A binder for this HypC/HybG/HupF family hydrogenase formation chaperone, from the Parcubacteria group, faces a surface of mixed character. Exposed isoleucines, which are best shielded from water, lie among charged side chains and backbone groups that need polar partners if they are covered. The binder here is an antibody Fv. All structures and effects on binding described below come from computational prediction, and none has been measured.

Target: MCLTLPKKVIEIKENSVIVENHDGARQELKTIVDLAIGDFVISQRGIIIEIMDIEQAKEILNILQEQGGTI

Starting design: VH: QVQLLESGAELARPGASVKLSCKASGYEFDIEFFQWVRQRPGQGLEWIGAIIAEIDFTRYSQKFKGKATLTADTSSSTASMQLSSLASEDSAVYYCARFHKKKDYWGQGTSVTVSS VL: DIQMTQSPSSLSASLGGKVTITCKANQDIRNYLAWYQHKPGKGPRLLIYYATRLASGISSRFSGSGSGRDYSFSISNLEPEDAATYYCLQTGIWPFTFGGGTKLEIK

Predicted complex (target, then binder):
Amino acid sequence: MCLTLPKKVIEIKENSVIVENHDGARQELKTIVDLAIGDFVISQRGIIIEIMDIEQAKEILNILQEQGGTI
Amino acid sequence: QVQLLESGAELARPGASVKLSCKASGYEFDIEFFQWVRQRPGQGLEWIGAIIAEIDFTRYSQKFKGKATLTADTSSSTASMQLSSLASEDSAVYYCARFHKKKDYWGQGTSVTVSS
Amino acid sequence: DIQMTQSPSSLSASLGGKVTITCKANQDIRNYLAWYQHKPGKGPRLLIYYATRLASGISSRFSGSGSGRDYSFSISNLEPEDAATYYCLQTGIWPFTFGGGTKLEIK
């Protein structure tokens, strides 16, 4: 079963953004919309497809913290 | 320079289907993202749907689910929209659009007329 | 789908004046809101994105403001070419949705 985990935008570039996974890993994603630092996003094959609801993203990340750390 | 060329006007009978196309040229885009919008006579703009061709990602407004079907071909930078089960309220001008680098690009509009 | 309530539906203003148009979303769209100009026989034209940012090549006479659910758009120093219909479009939550439009006449 694959989990779609929120990724946090930490840097804005001209045609892409840098995001950070829940475990701190960073990757560059392409986007079709403008994003803001701090947005949580979902991607598919390197392209951001959705901006996740901030409260939902925080809830998911909080659950991961309660289960004993960085999964 | 950048052009979105839409297919020509359509005249159709109720119950028929039509397929509109939109070809992008004049610039190489990072992502083949196309949006579709319509305007019925005397009405405002209505967002229909969008497609990201490289990943076959589509989204539709609720009103157009079952009415519109989006496809795209990255090799030719061409997006298509099929409108099914046409009714008089589907008579409108249909636009395709793309967004790139703080700017958007629009086709000239395709008129669809549904008459008995 | 997100509902966008745009007002007024029409207005008339004098050359050199200023107008303000509003859009209200029925939920928080986090500044993912664009403003478009649309004239008959032409495709729409992007003026403002992300609530406050000018699109490429757009005059600073156009401005946007707001946050959360409530957004405003203004045109200052009105010119004859500003006669058009203006729309907001929310782009934060699929599917995107337009406001009902505001027809601006210059008298």
């Amino acid at each position: 079963m694959c989990l779609t985990l929120p990724k946090k935008v930490i840097e804005i570039k001209e045609n892409s953004v840098i995001v950070e996974n829940h475990d701190g890993a960073r990757q560059e994603l392409k986007t079709i919309v403008d994003l803001a630092i701090g947005d949580f996003v979902i991607s598919q094959r390197g392209i951001i497809i959705e901006i996740m609801d901030i409260e939902q993203a925080k809830e998911i990340l909080n659950i991961l913290q309660e289960q004993g750390g960085t999964i | 320079q950048v052009q979105l060329l839409e297919s020509g006007a359509e005249l159709a009978r109720p119950g028929a289907s039509v397929k509109l196309s939109c070809k992008a040229s004049g610039y190489e885009f990072d992502i083949e993202f196309f949006q579709w919008v319509r305007q019925r006579p005397g009405q405002g703009l209505e967002w229909i749907g969008a497609i990201i061709a490289e990943i076959d990602f589509t989204r539709y407004s609720q009103k157009f689910k079952g009415k519109a079907t989006l496809t795209a071909d990255t090799s030719s930078s061409t997006a298509s929209m099929q409108l099914s089960s046409l009714a008089s309220e589907d008579s409108a001008v249909y636009y395709c659009a793309r967004f790139h680098k703080k700017k958007d690009y629009w086709g000239q509009g395709t008129s669809v007329t549904v008459s008995s | 789908d997100i509902q966008m309530t745009q007002s007024p539906s029409s207005l008339s203003a004098s050359l050199g004046g200023k107008v303000t148009i509003t859009c209200k979303a029925n939920q928080d769209i986090r500044n993912y809101l664009a403003w478009y100009q649309h004239k008959p026989g032409k495709g729409p034209r992007l003026l403002i994105y992300y609530a406050t940012r000018l699109a490429s090549g757009i005059s600073s006479r156009f401005s946007g403001s707001g946050s959360g659910r409530d957004y405003s758009f203004s045109i200052s120093n009105l010119e004859p070419e500003d006669a058009a219909t203006y729309y907001c479009l929310q782009t934060g939550i699929w599917p995107f949705t337009f406001g009902g439009g505001t027809k601006l006449e210059i008298k």

The prefixes H: and L: mark the antibody's heavy and light chains, and target residues carry no prefix. Numbering runs sequentially along each chain and follows no antibody convention. Initially, the heavy chain lies over I32, I47 and I49, while the light chain reaches D34, D39 and I51. Each step modifies the reference, meaning the best design so far, and is compared with it.

The first step, L:Y50G, removes a CDR-L2 tyrosine that only grazes A36. Predicted affinity is about level, and the reference stays. The glycine comes marginally into contact with D34, and the ring appears to contribute little.

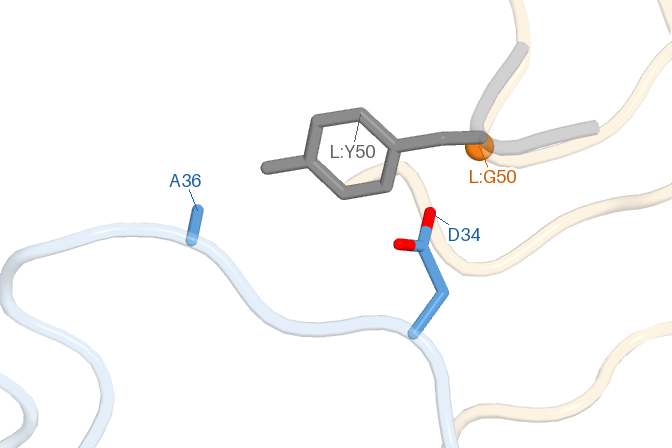
L:Y50G near D34 and A36, with the old side chain gray, the new residue orange and target residues blue. Each close-up shows one of several predicted models, with close polar atoms joined by dashes; the text follows the consensus of the predictions, so the two can differ.

H:D30T + H:R59L replaces a CDR-H1 aspartate hydrogen-bonded to N15 and a CDR-H2 arginine that brushes E50. The variant underperforms in silico. Its position on the target is uncertain, and losing either charged group could be responsible.

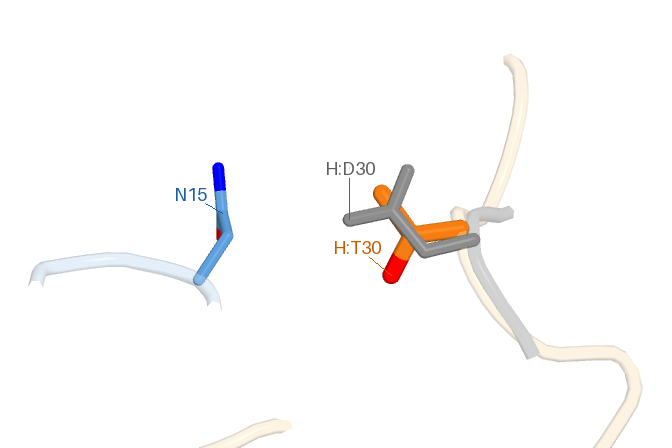
H:D30T beside N15.

H:F57E puts a carboxylate in place of a CDR-H2 ring packed against I49. Predicted affinity hardly moves, and the reference is kept. The ring seems dispensable here, although the model is too uncertain to show what the glutamate does.

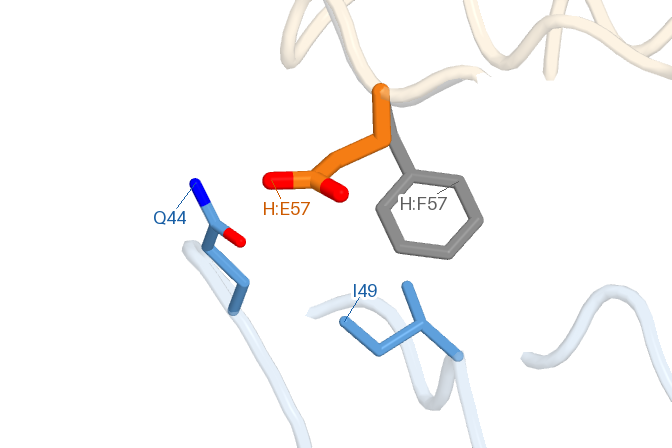
H:F57E with Q44 and I49.

In H:I31L + H:E54K + H:F57T, the outgoing isoleucine rests on K30, T31, I32 and I47, the glutamate skims R45, and the phenylalanine covers I49. Predicted affinity falls, and no reliable pose emerges. Since position 57 has already tolerated losing its ring, suspicion shifts to the altered branching at 31 or a lysine placed near the positive R45.

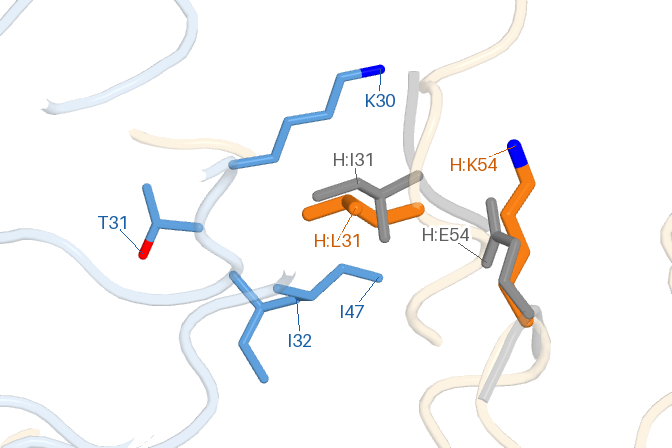
H:I31L + H:E54K with K30, T31, I32 and I47.

H:D30W + H:I31S + H:F33G remodels CDR-H1, where the aspartate bonds to N15, the isoleucine lies across K30 to I32 and I47, and the phenylalanine meets I32. The variant performs on a par with the reference in silico and is not adopted. Serine and glycine retain only faint contact, but the tryptophan spreads over E14 to V17 and T31, while H:E32 gains a salt bridge to K30 and packing on I47. The new contacts plausibly offset the lost ones.

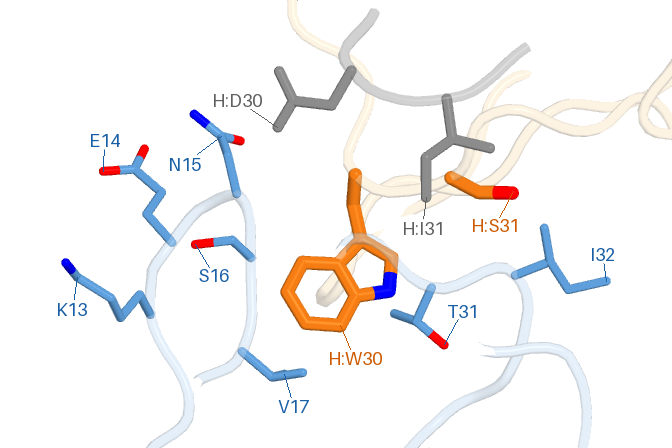
H:D30W + H:I31S with K13 to V17, T31 and I32.

Next, H:I31N + L:Y49P alters the same isoleucine and a framework tyrosine lying against D34. Predicted affinity falls, with the docking left unresolved. Asparagine may cover the hydrophobic patch poorly when nothing compensates, or proline may distort the framework leading into CDR-L2.

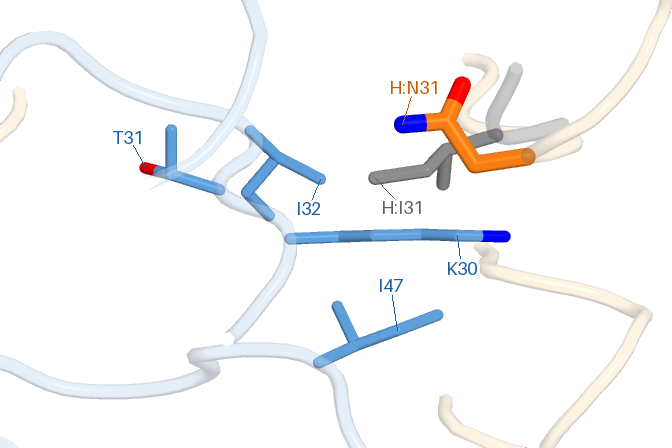
H:I31N with K30, T31, I32 and I47.

H:H100L + H:D104N changes two CDR-H3 residues that have no consistent contact with the target. This variant outperforms the reference in silico and takes its place. The leucine packs against I32, while the asparagine stays out of contact. Elsewhere, H:D56 forms a salt bridge with R45, H:D30 meets K30, and H:K101 makes a backbone hydrogen bond with D34, which L:Y49 leaves. Extra nonpolar cover for I32 is a likely explanation, but the two replacements are not tested separately.

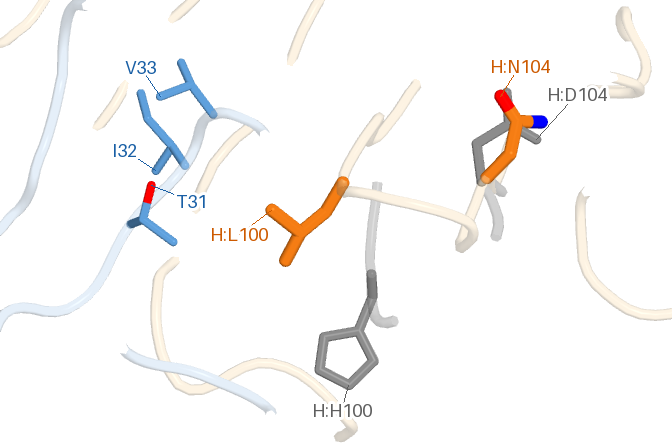
H:H100L + H:D104N with T31, I32 and V33.

H:F33P + H:K101D removes a ring from I32 and reverses the charge of the lysine now lying against D34. The result underperforms in silico and cannot be placed with confidence. Repulsion between aspartates is one possible cause, and proline's constraint on the backbone is another.

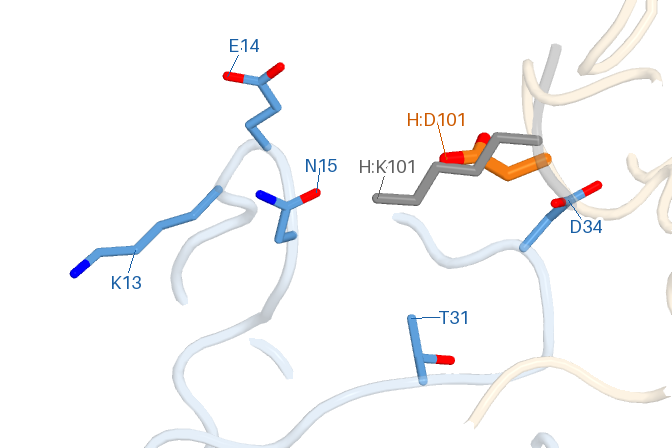
H:K101D with K13, E14, N15, T31 and D34.

The residues in H:F33M + H:F99W + H:L100T all border I32, with H:F33 and H:L100 packed against it and H:F99 just within reach. Predicted affinity falls sharply. No dependable pose is available, but changing so many shapes together, and making position 100 smaller and more polar, may spoil the fit around I32.

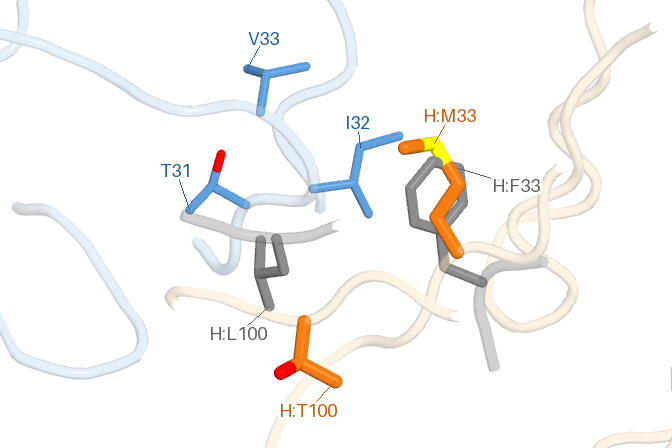
H:L100T + H:F33M with T31, I32 and V33.

H:I52V + H:I55D + H:F57Q turns to CDR-H2. H:I52 touches I32 and I47, H:I55 lies on Q44, R45 and I47 with a backbone hydrogen bond to Q44, and H:F57 covers I32 and I49. Predicted affinity falls, and the binding geometry is unclear. The loop has probably lost too much nonpolar surface, with a carboxylate at 55 an unlikely match for I47.

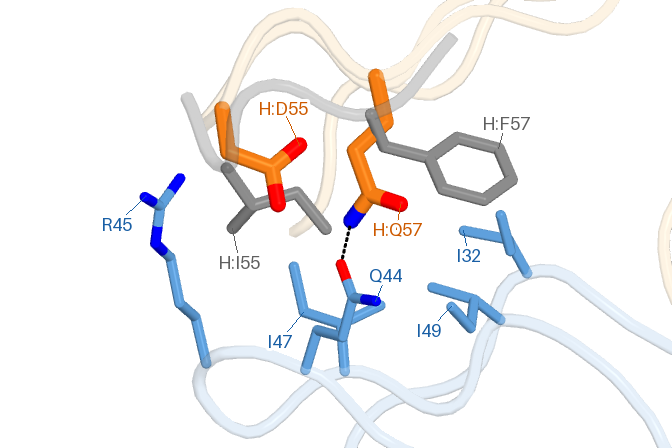
H:I55D + H:F57Q with I32, Q44, R45, I47 and I49.

H:F33R + L:W94Y replaces two aromatic neighbors of I32. The CDR-L3 tryptophan also packs on E50 and hydrogen-bonds to the backbone of I49. The variant underperforms by a wide margin in silico and yields no trustworthy pose. Burying a charge beside I32 could be costly, as could losing the indole's breadth and hydrogen-bonding geometry.

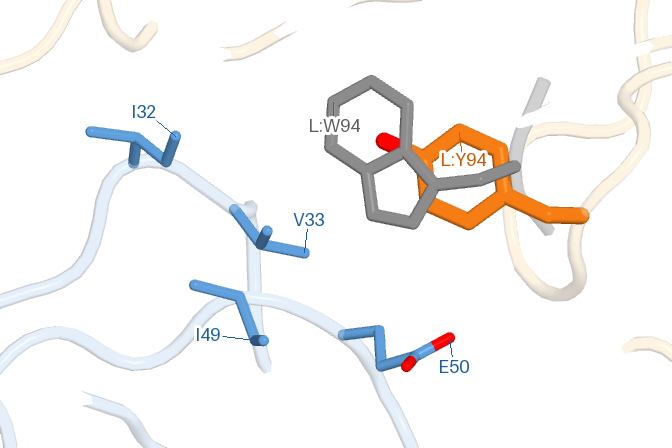
L:W94Y with I32, V33, I49 and E50.

With H:D30S + H:F99L, an aspartate against K30 and a ring at the edge of I32 both shrink. Predicted affinity falls. The complex is poorly defined, and these modest contacts do not clearly explain the loss.

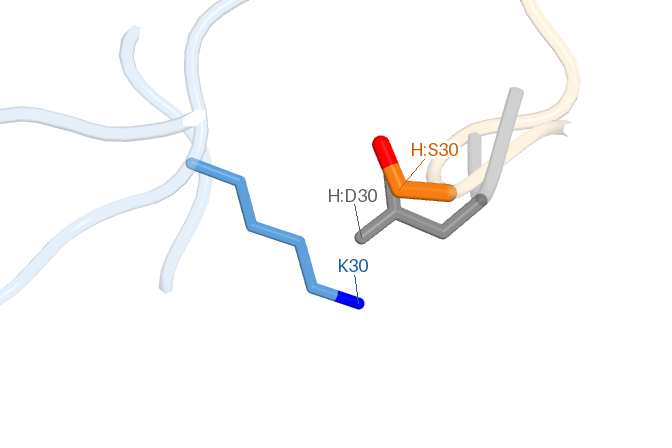
H:D30S beside K30.

H:F33Y + H:R59K + L:Y32D alters a ring on I32, an arginine now salt-bridged to E50, and a CDR-L1 tyrosine. That tyrosine packs on D34, L35 and I51 and hydrogen-bonds to D39 and the A36 backbone. The combination underperforms in silico, leaving the pose in doubt. An aspartate near D34 and D39 is the most obvious mismatch, though the heavy-chain replacements may contribute.

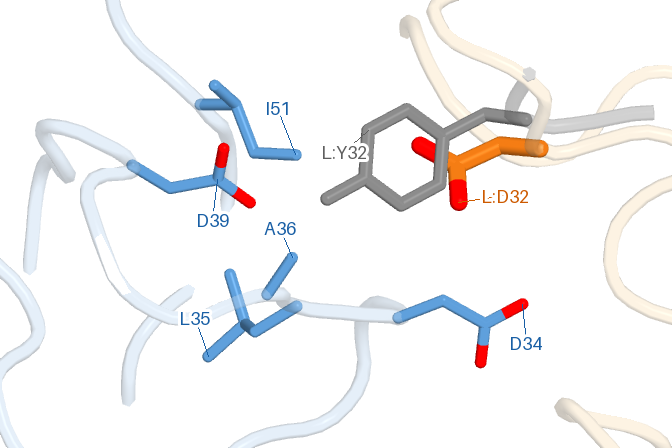
L:Y32D with D34, L35, A36, D39 and I51.

L:R30N + L:Y32R replaces that same well-connected tyrosine and a nearby arginine salt-bridged to D39. Predicted affinity rises steeply, making this the reference. L:R32 takes over the salt bridge to D39, hydrogen-bonds to the D34 backbone and packs on I51. L:N30 has no stable contact, and H:K101 releases D34. Arginine probably suits position 32 because its charged tip serves the carboxylate and backbone while its aliphatic stem covers isoleucine.

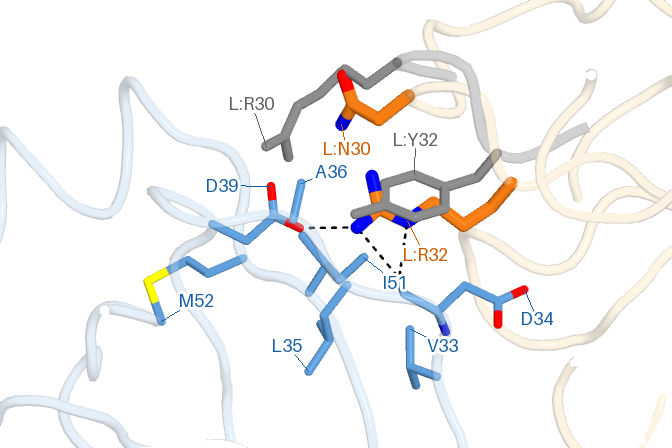
L:R30N + L:Y32R with V33 to A36, D39, I51 and M52.

H:I52V + L:G92L + L:I93R trims the isoleucine touching I32 and I47 and changes two CDR-L3 residues with no persistent target contact. The variant outperforms in silico and becomes the reference. The valine keeps only I32, while L:L92 packs on I51 and L:R93 hydrogen-bonds to its backbone. H:L100 and L:W94 reach V33, H:F57 settles against I32, and H:I55 loses its packing on Q44. The new hold on I51 likely explains the gain, since the valine loses a contact and also appeared in an earlier losing variant.

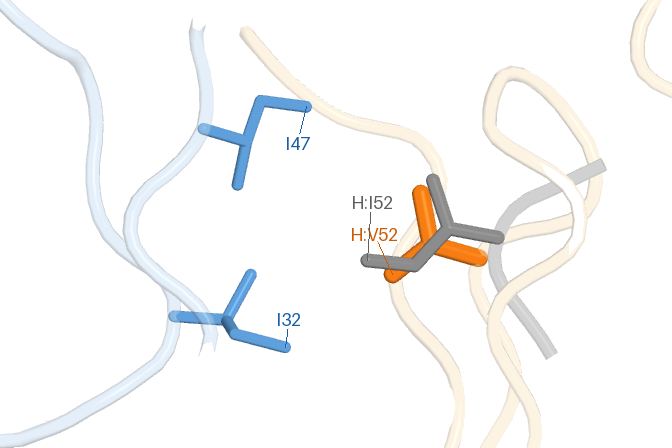
H:I52V with I32 and I47.

L:N30R restores the original arginine where the asparagine now barely reaches D39. Predicted affinity rises, and the replacement is kept. The arginine forms a salt bridge with D39, hydrogen-bonds to the M52 backbone and packs on I54, while H:E54 gains a backbone hydrogen bond with R45. Its length and charge appear useful alongside L:R32, which suggests that the earlier CDR-L1 gain came from L:Y32R despite L:R30N.

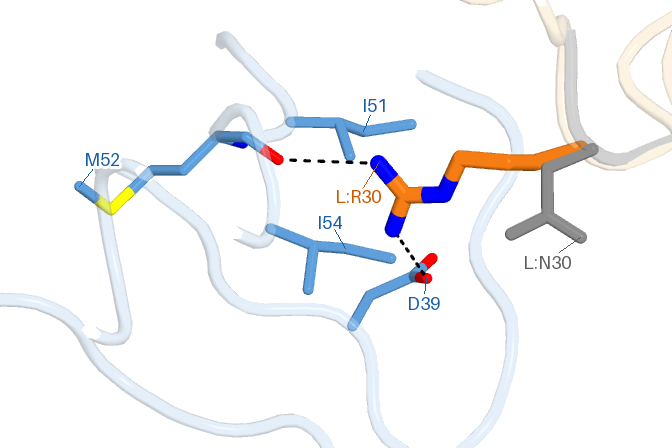
L:N30R with D39, I51, M52 and I54.

This design is the best of the series and far outperforms the start in silico, with a confidently modelled interface. It carries H:I52V + H:H100L + H:D104N + L:Y32R + L:G92L + L:I93R.

Final design: VH: QVQLLESGAELARPGASVKLSCKASGYEFDIEFFQWVRQRPGQGLEWIGAIVAEIDFTRYSQKFKGKATLTADTSSSTASMQLSSLASEDSAVYYCARFLKKKNYWGQGTSVTVSS VL: DIQMTQSPSSLSASLGGKVTITCKANQDIRNRLAWYQHKPGKGPRLLIYYATRLASGISSRFSGSGSGRDYSFSISNLEPEDAATYYCLQTLRWPFTFGGGTKLEIK

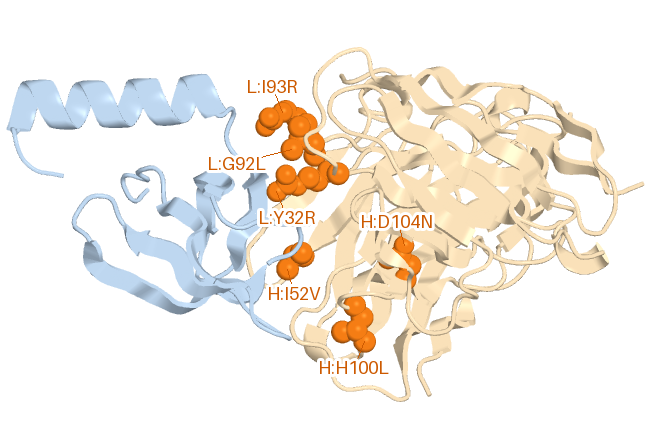
The final complex, with the target pale blue, the binder pale orange and side chains that differ from the start as orange spheres.

For this target, the predictions favor nonpolar cover over I32, I47 and I49, supplied by H:I31, H:F33, H:V52, H:I55, H:F57 and L:W94, whose contacts include a hydrogen bond to the I49 backbone. Leucine at H:100 accompanies a gain, although it is not among the final model's main contacts. Around D39, arginines at both L:30 and L:32 are favored, pairing with the carboxylate and bonding to nearby backbone. I51 appears best served by leucine at L:92 and a hydrogen-bonding partner at L:93, while H:D56 and H:R59 complement the charges of R45 and E50.

The predictions argue against acidic residues facing D34 or D39, proline at H:33 or L:49, and several simultaneous losses of nonpolar packing without new contacts to compensate. These warnings rest on combined replacements with uncertain poses, so they are less secure than the modelled preference for arginine near D39.